The target was a DUF2147 domain-containing protein from Pseudomonadota.

Target sequence: MSQPAVPQGVWLMDGRVAVQIFECEGLMCGRVVWLRVPRDPQGQFNLDKKNPVPALRRRKLCGLTILWGLRPTGSNHWVDGWFYNPDDGKSYSVKADLQSDDVIVARIYAGVPIFGRTKTLARVAHETSDGWC

Starting minibinder sequence: MDDLSIEEIVELLKSGDKEVQKKVLKHIKKQGESYNQGLIAFKVKGKSYVFMPPAMSQDKNPKYVVKIDGKSYVIEEVEE

Structure prediction before any mutation:
Amino acid sequence: MSQPAVPQGVWLMDGRVAVQIFECEGLMCGRVVWLRVPRDPQGQFNLDKKNPVPALRRRKLCGLTILWGLRPTGSNHWVDGWFYNPDDGKSYSVKADLQSDDVIVARIYAGVPIFGRTKTLARVAHETSDGWC
Amino acid sequence: MDDLSIEEIVELLKSGDKEVQKKVLKHIKKQGESYNQGLIAFKVKGKSYVFMPPAMSQDKNPKYVVKIDGKSYVIEEVEE
Repeated sequence: MSQPAVPQGVWLMDGRVAVQIFECEGLMCGRVVWLRVPRDPQGQFNLDKKNPVPALRRRKLCGLTILWGLRPTGSNHWVDGWFYNPDDGKSYSVKADLQSDDVIVARIYAGVPIFGRTKTLARVAHETSDGWC
Repeated sequence: MDDLSIEEIVELLKSGDKEVQKKVLKHIKKQGESYNQGLIAFKVKGKSYVFMPPAMSQDKNPKYVVKIDGKSYVIEEVEE
């Protein structure tokens, strides 16, 4: 049995956050490794303050897992995952397709996929601007 | 049922007995709040904890790791 090869590396989403994709018990996961705006106007690290779990609200956005649990189905396709959006504190279902070595297309949705949104993640190097975790 | 320490809860979850694991999870869910993705925030003897998939933990060497139905989870003490 071949190990499903998650598309490891650093991937930019929306020009605002870079996610490091890694394998987690045979699934695809992703954690924040870069933020375009890592600090508030007072110079303090931005926190996960809208998290519905009060005990987790003091965690930095830097290093936060926002993509997790995507199960491989073959053909560069992953399903049944979760996407956590710190901007609203909500978790969404996600599925992803690796369209090329440098492009992942993710469908993020609540309930049924037809009402979701599509986001494109572009592979990037770690040598961009300050903001790295 | 009810005055367990965190260590006792973790030992019961580590037992590998599915019925024991179900009862303990049901107990901590009643004592706390459950969220999407199977996160449970709960308190034991005045301290706060979160039960979650390992990928959601920022601790590289988590103290409490359990396996339920072939999947790993961590329990992390959190500060308030």

Every structure and effect described here comes from a model's prediction of the interface, not from measurement.

The first edit, D59N, left the design an about equally good binder in the prediction. Neither aspartate nor asparagine made a lasting contact from this binder loop, so the charge probably mattered little. Elsewhere, binder Q58 came to rest on target R59 and binder Q37 drew away from target W68. The starting design remained the running best.

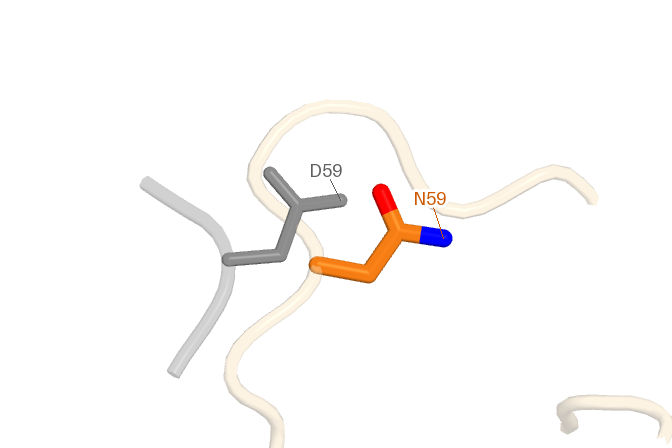
D59N, with the old side chain gray and the new one orange; target residues, blue in the close-ups, are too distant to appear here. Dashes in these pictures mark polar contacts in a single prediction; only those that persist from model to model count as bonds in the text.

Following A41I, predicted binding was reduced. The alanine, on the binder's second strand, only grazed target V53, and with isoleucine the binder could not be placed reliably. The branched side chain may have needed more room than the site offered.

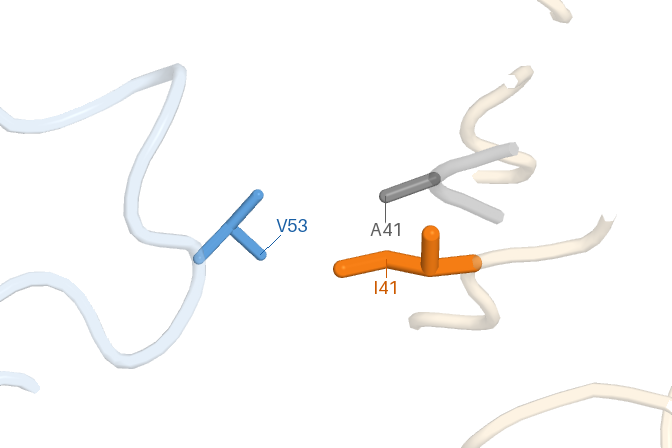
A41I beside target V53.

Had the binder taken on Y35T, K71Y and E80V, the expected result would have been little change in binding. On the first strand, Y35 had lain against target P52 and V53 and hydrogen-bonded to the P52 backbone, whereas the shorter threonine merely brushed them. On the fifth strand, Y71 exchanged the lysine's faint contact with target E25 for packing against L27, while the binder's last residue stayed peripheral. Binder A55 and M56 also picked up target F22 and T65, respectively. Gains may have offset losses, and the edits were not kept.

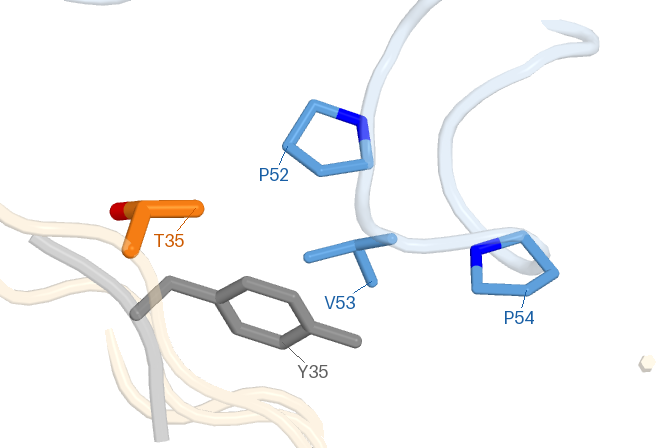
Y35T with target P52, V53 and P54.

A55V alone left predicted binding about where it was. In this binder loop, alanine touched target C29 and made a backbone hydrogen bond to T65. Valine preserved both and added packing against target F22, T65 and W68, but binder Y35 lost its hydrogen bond to target P52, perhaps cancelling the benefit. The running best kept its alanine.

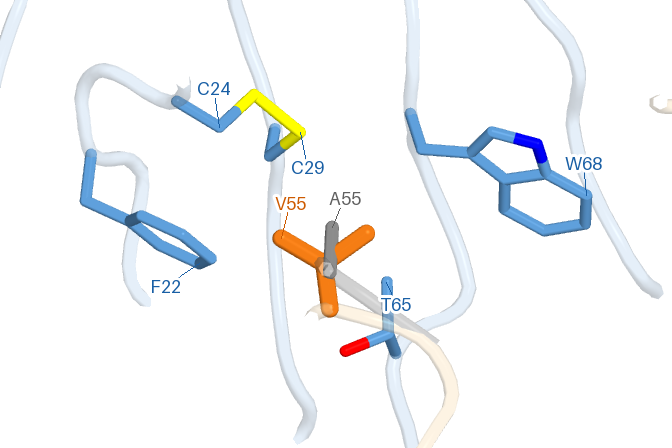
A55V among target F22, C24, C29, T65 and W68.

After L39W, modelled binding fell. The leucine, on the second strand, sat just within reach of target V53 and L56. The variant gave no trustworthy complex, so it is only an inference that the indole was too bulky there.

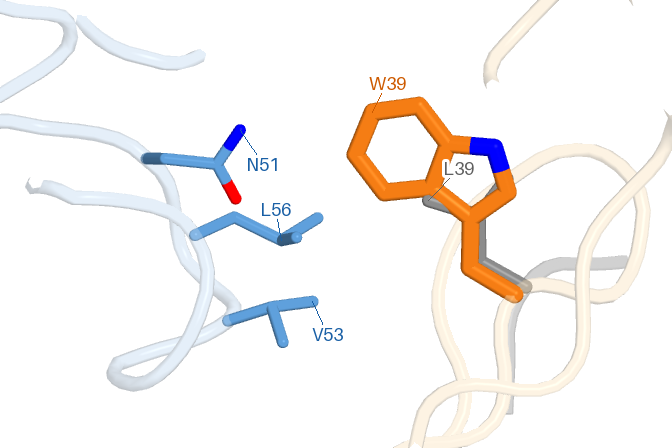
L39W near target N51, V53 and L56.

Adopting M56F would have meant a predicted loss of binding. This loop methionine lay against target W68, with a backbone hydrogen bond to target R59. The phenylalanine variant could not be positioned with confidence; possibly a rigid ring could not follow the path of the flexible methionine.

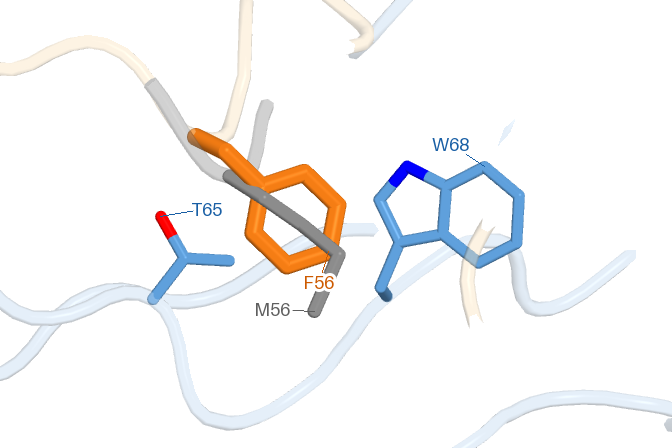
M56F with target T65 and W68.

E79W made the design a weaker binder in the model. The glutamate, in the binder's tail, lightly touched target A55 and R58, and no dependable arrangement emerged with tryptophan. Removing a negative charge near an arginine may have contributed, although such faint contacts explain little.

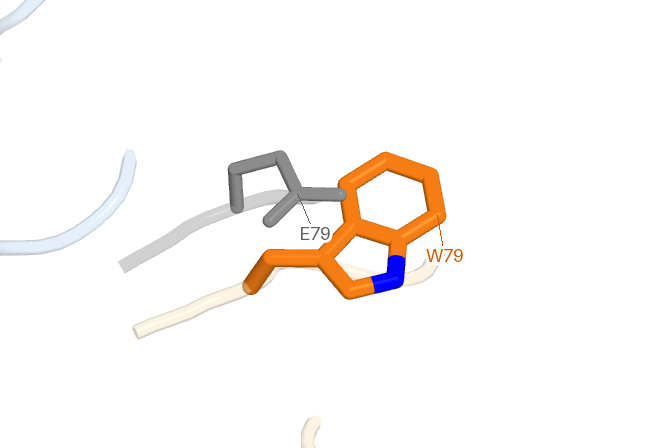
E79W, with no target residue near enough to draw.

Following Y35L, Q37K and E80Q, computed binding was reduced. Y35 had held target P52 and V53, the loop residue Q37 had rested on target W68 and W82 while hydrogen-bonding to S91, and E80 had skimmed target R58. The new contacts could not be established. Losing the tyrosine ring or putting a charge beside the tryptophans could have hurt, but the variant did not separate the edits.

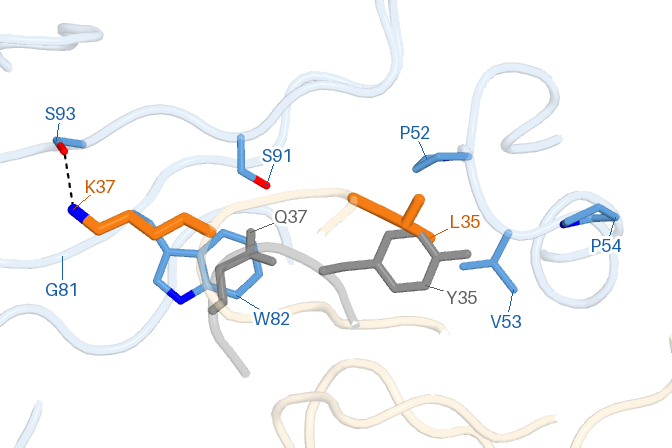
Y35L and Q37K with target residues including P52, V53, W82 and S91.

Had the binder acquired V50W, A55T and K71H, the result would have been a large predicted loss of binding. V50, on the third strand, had met target L56, binder A55 had sat against target C29, and K71 had hardly reached target E25. No convincing complex was found. Crowding by tryptophan and a hydroxyl on a largely nonpolar patch were both plausible causes. The starting design was still the running best.

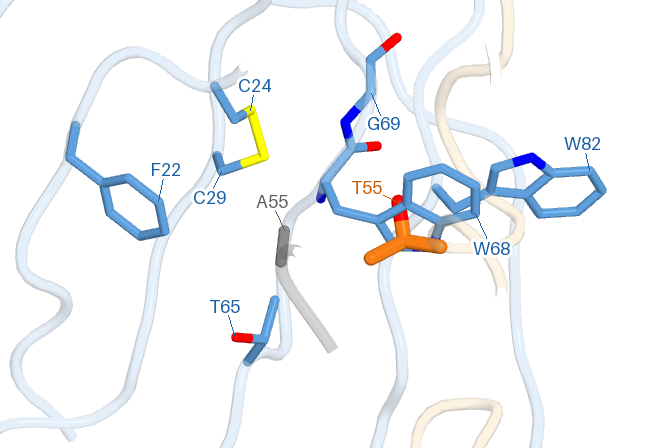
A55T, laid onto the earlier design's pose, with target residues including F22, C29, T65 and W68.

Q37F left the design a much stronger predicted binder. Phenylalanine gave up the glutamine's hydrogen bond to target S91 and packed against that serine as well as W68 and W82. A nonpolar ring probably suited the two tryptophans better than an amide, which is costly to remove from water. Binder Q58 also settled against target R59 and hydrogen-bonded to the backbones of K60 and C62, while binder Y35 lost its bond to target P52. This variant became the running best.

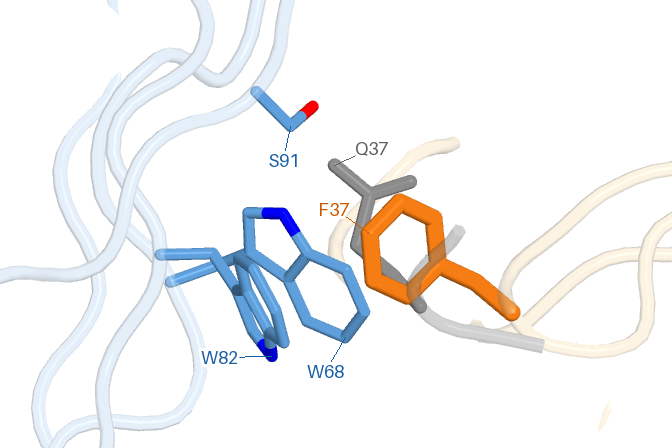
Q37F with target W68, W82 and S91.

Following Q31L, L39I and A55V, predicted binding was enhanced. Position 31, in the binder's second helix, made no persistent contact either way. I39 packed against target V53, which leucine had only grazed, and V55 retained the backbone hydrogen bond to target T65 while adding contacts with C29, T65 and W68. Binder S72 lost a hydrogen bond to target E25. Closer nonpolar packing was a likely explanation, but no single edit could be credited, especially as A55V alone had been neutral in the starting design. All three joined Q37F in the running best.

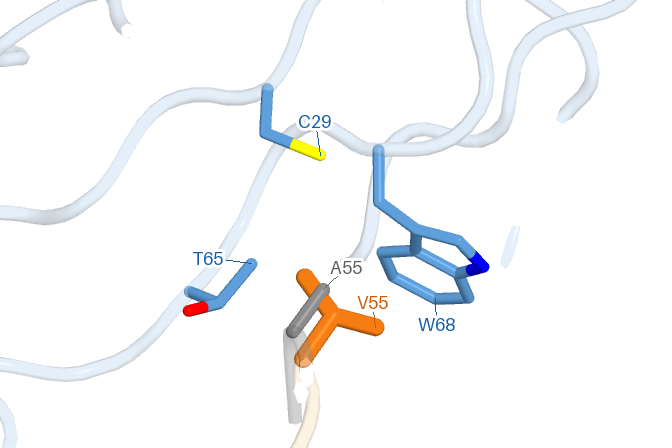
A55V with target C29, T65 and W68.

Taking on F37Y would have brought a steep drop in modelled binding. Tyrosine still lay against target W68 and W82 but no longer against S91. Since the side chains differ by just a hydroxyl, the site seemed to have no room or no suitable partner for a polar group at the tip of the ring. F37 stayed.

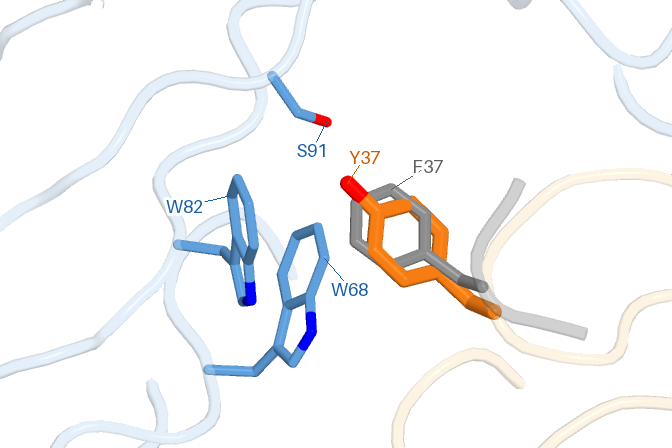
F37Y beside target W68, W82 and S91.

V50I, V55Q and Q58V together left a far weaker binder in the prediction. Position 50 shifted from target L56 to target A55. Q55 kept the backbone bond to target T65 but brought a polar amide against C24, C29 and W68. Binder Q58 had stretched along target R59, G63 and L64 and hydrogen-bonded to the K60 backbone; valine, short and nonpolar, retained only L64. Binder S72 regained its bond to target E25, but a salt bridge that the running best made between binder E79 and target R58 disappeared. The blame could not be divided among the edits.

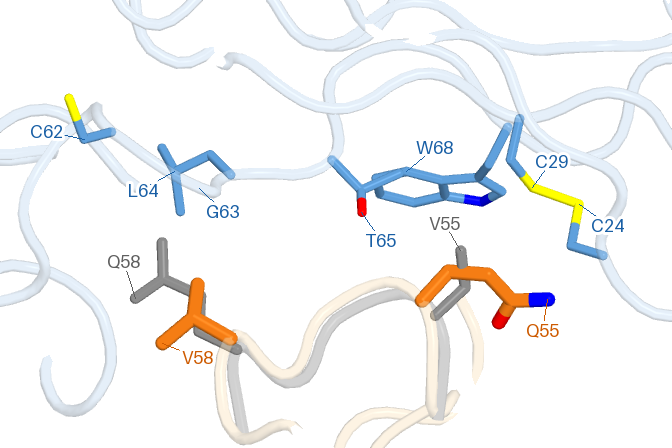
V55Q and Q58V with target residues including C24, C29, L64, T65 and W68.

After F51M, computed binding was essentially unaltered. Neither side chain engaged the target steadily from this third-strand position. The salt bridge from binder E79 to target R58 was lost here too, which suggested it was dispensable. The edit was not carried forward.

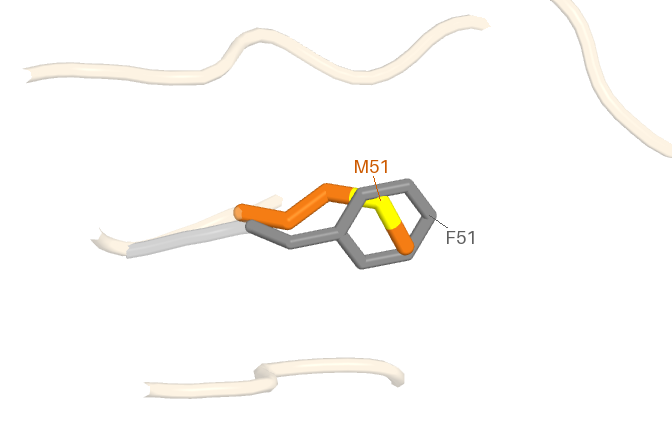
F51M, with no target residue within drawing distance.

Had the binder taken on S34V, no real change in binding would have been expected. Although next to Y35 on the first strand, neither serine nor valine held a contact with the target, so the added nonpolar surface apparently had nothing to bind. The running best was unchanged.

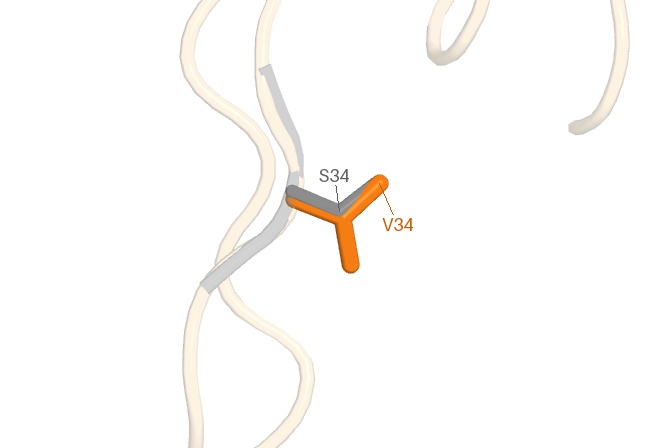
S34V, with no target residue close enough to show.

Y35R made the design a much weaker predicted binder. Tyrosine had covered target P52, V53 and P54, whereas arginine scarcely reached V53. Binder S34 now met target V53, and binder N36 touched target P52 and hydrogen-bonded to N51. However, binder F37, I39 and V50 lost their packing on target S91, V53 and L56, respectively. A flexible, charged side chain probably matched this nonpolar stretch poorly and let the interface shift. Y35 was retained.

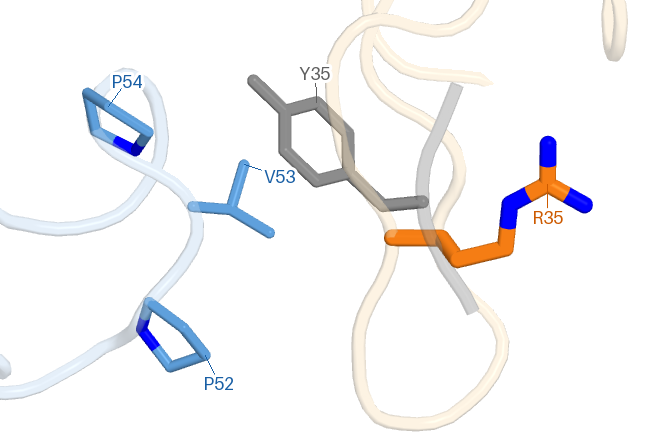
Y35R with target P52, V53 and P54.

Following Y35W, predicted binding was sharply reduced. Tryptophan met the same target residues as tyrosine, P52, V53 and P54. The E79 salt bridge to target R58 was lost, but that had happened with F51M at no apparent cost, so the contacts did not explain the result.

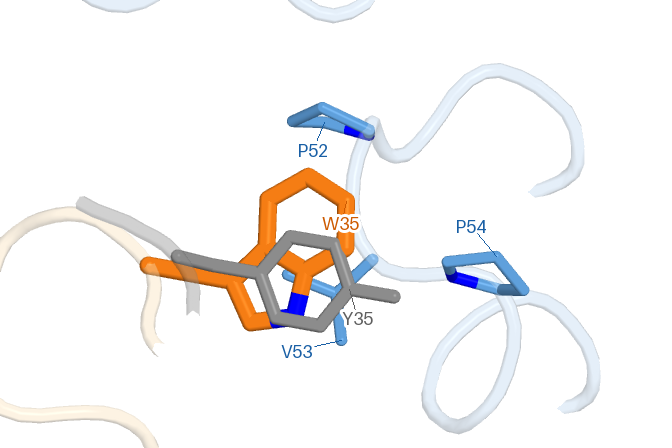
Y35W beside target P52, V53 and P54.

The best design overall thus carried Q31L, Q37F, L39I and A55V. It was predicted to bind far better than the starting design, with a confidently modelled interface.

Final sequence: MDDLSIEEIVELLKSGDKEVQKKVLKHIKKLGESYNFGIIAFKVKGKSYVFMPPVMSQDKNPKYVVKIDGKSYVIEEVEE

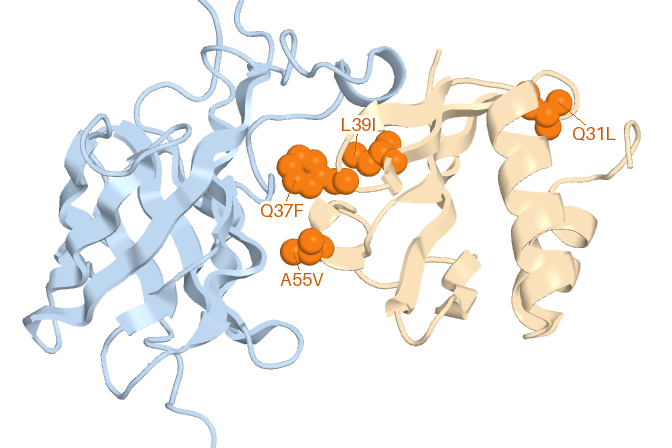
The final complex, with the target pale blue, the binder pale orange and the side chains that differ from the start as orange spheres.

For this target, the predictions most clearly favored phenylalanine at binder position 37, against target W68, W82 and S91, where glutamine and tyrosine both did much worse. Along target P52 to L56, they favored tyrosine at binder position 35, supported by the moderately sized aliphatic side chains of I39 and V50, although threonine at 35 was tolerated alongside other edits in the starting design. In the binder loop facing target C29 and R59 to W68, the preferred combination was a small nonpolar residue at 55 and methionine at 56, both making backbone hydrogen bonds, with glutamine at 58 reaching the target backbone. Glutamate at binder position 79 was preferred to tryptophan, though its salt bridge appeared optional.

On the binder, the predictions argued against arginine or tryptophan at 35, tryptophan at 39, isoleucine at 41 and phenylalanine at 56. Larger residues at 50, polar ones at 55 and valine at 58 were also suspect, but were seen only in combination with other edits. Overall, the favored binder placed closely fitting nonpolar side chains on the target's nonpolar patches, and added bulk alone brought no predicted benefit.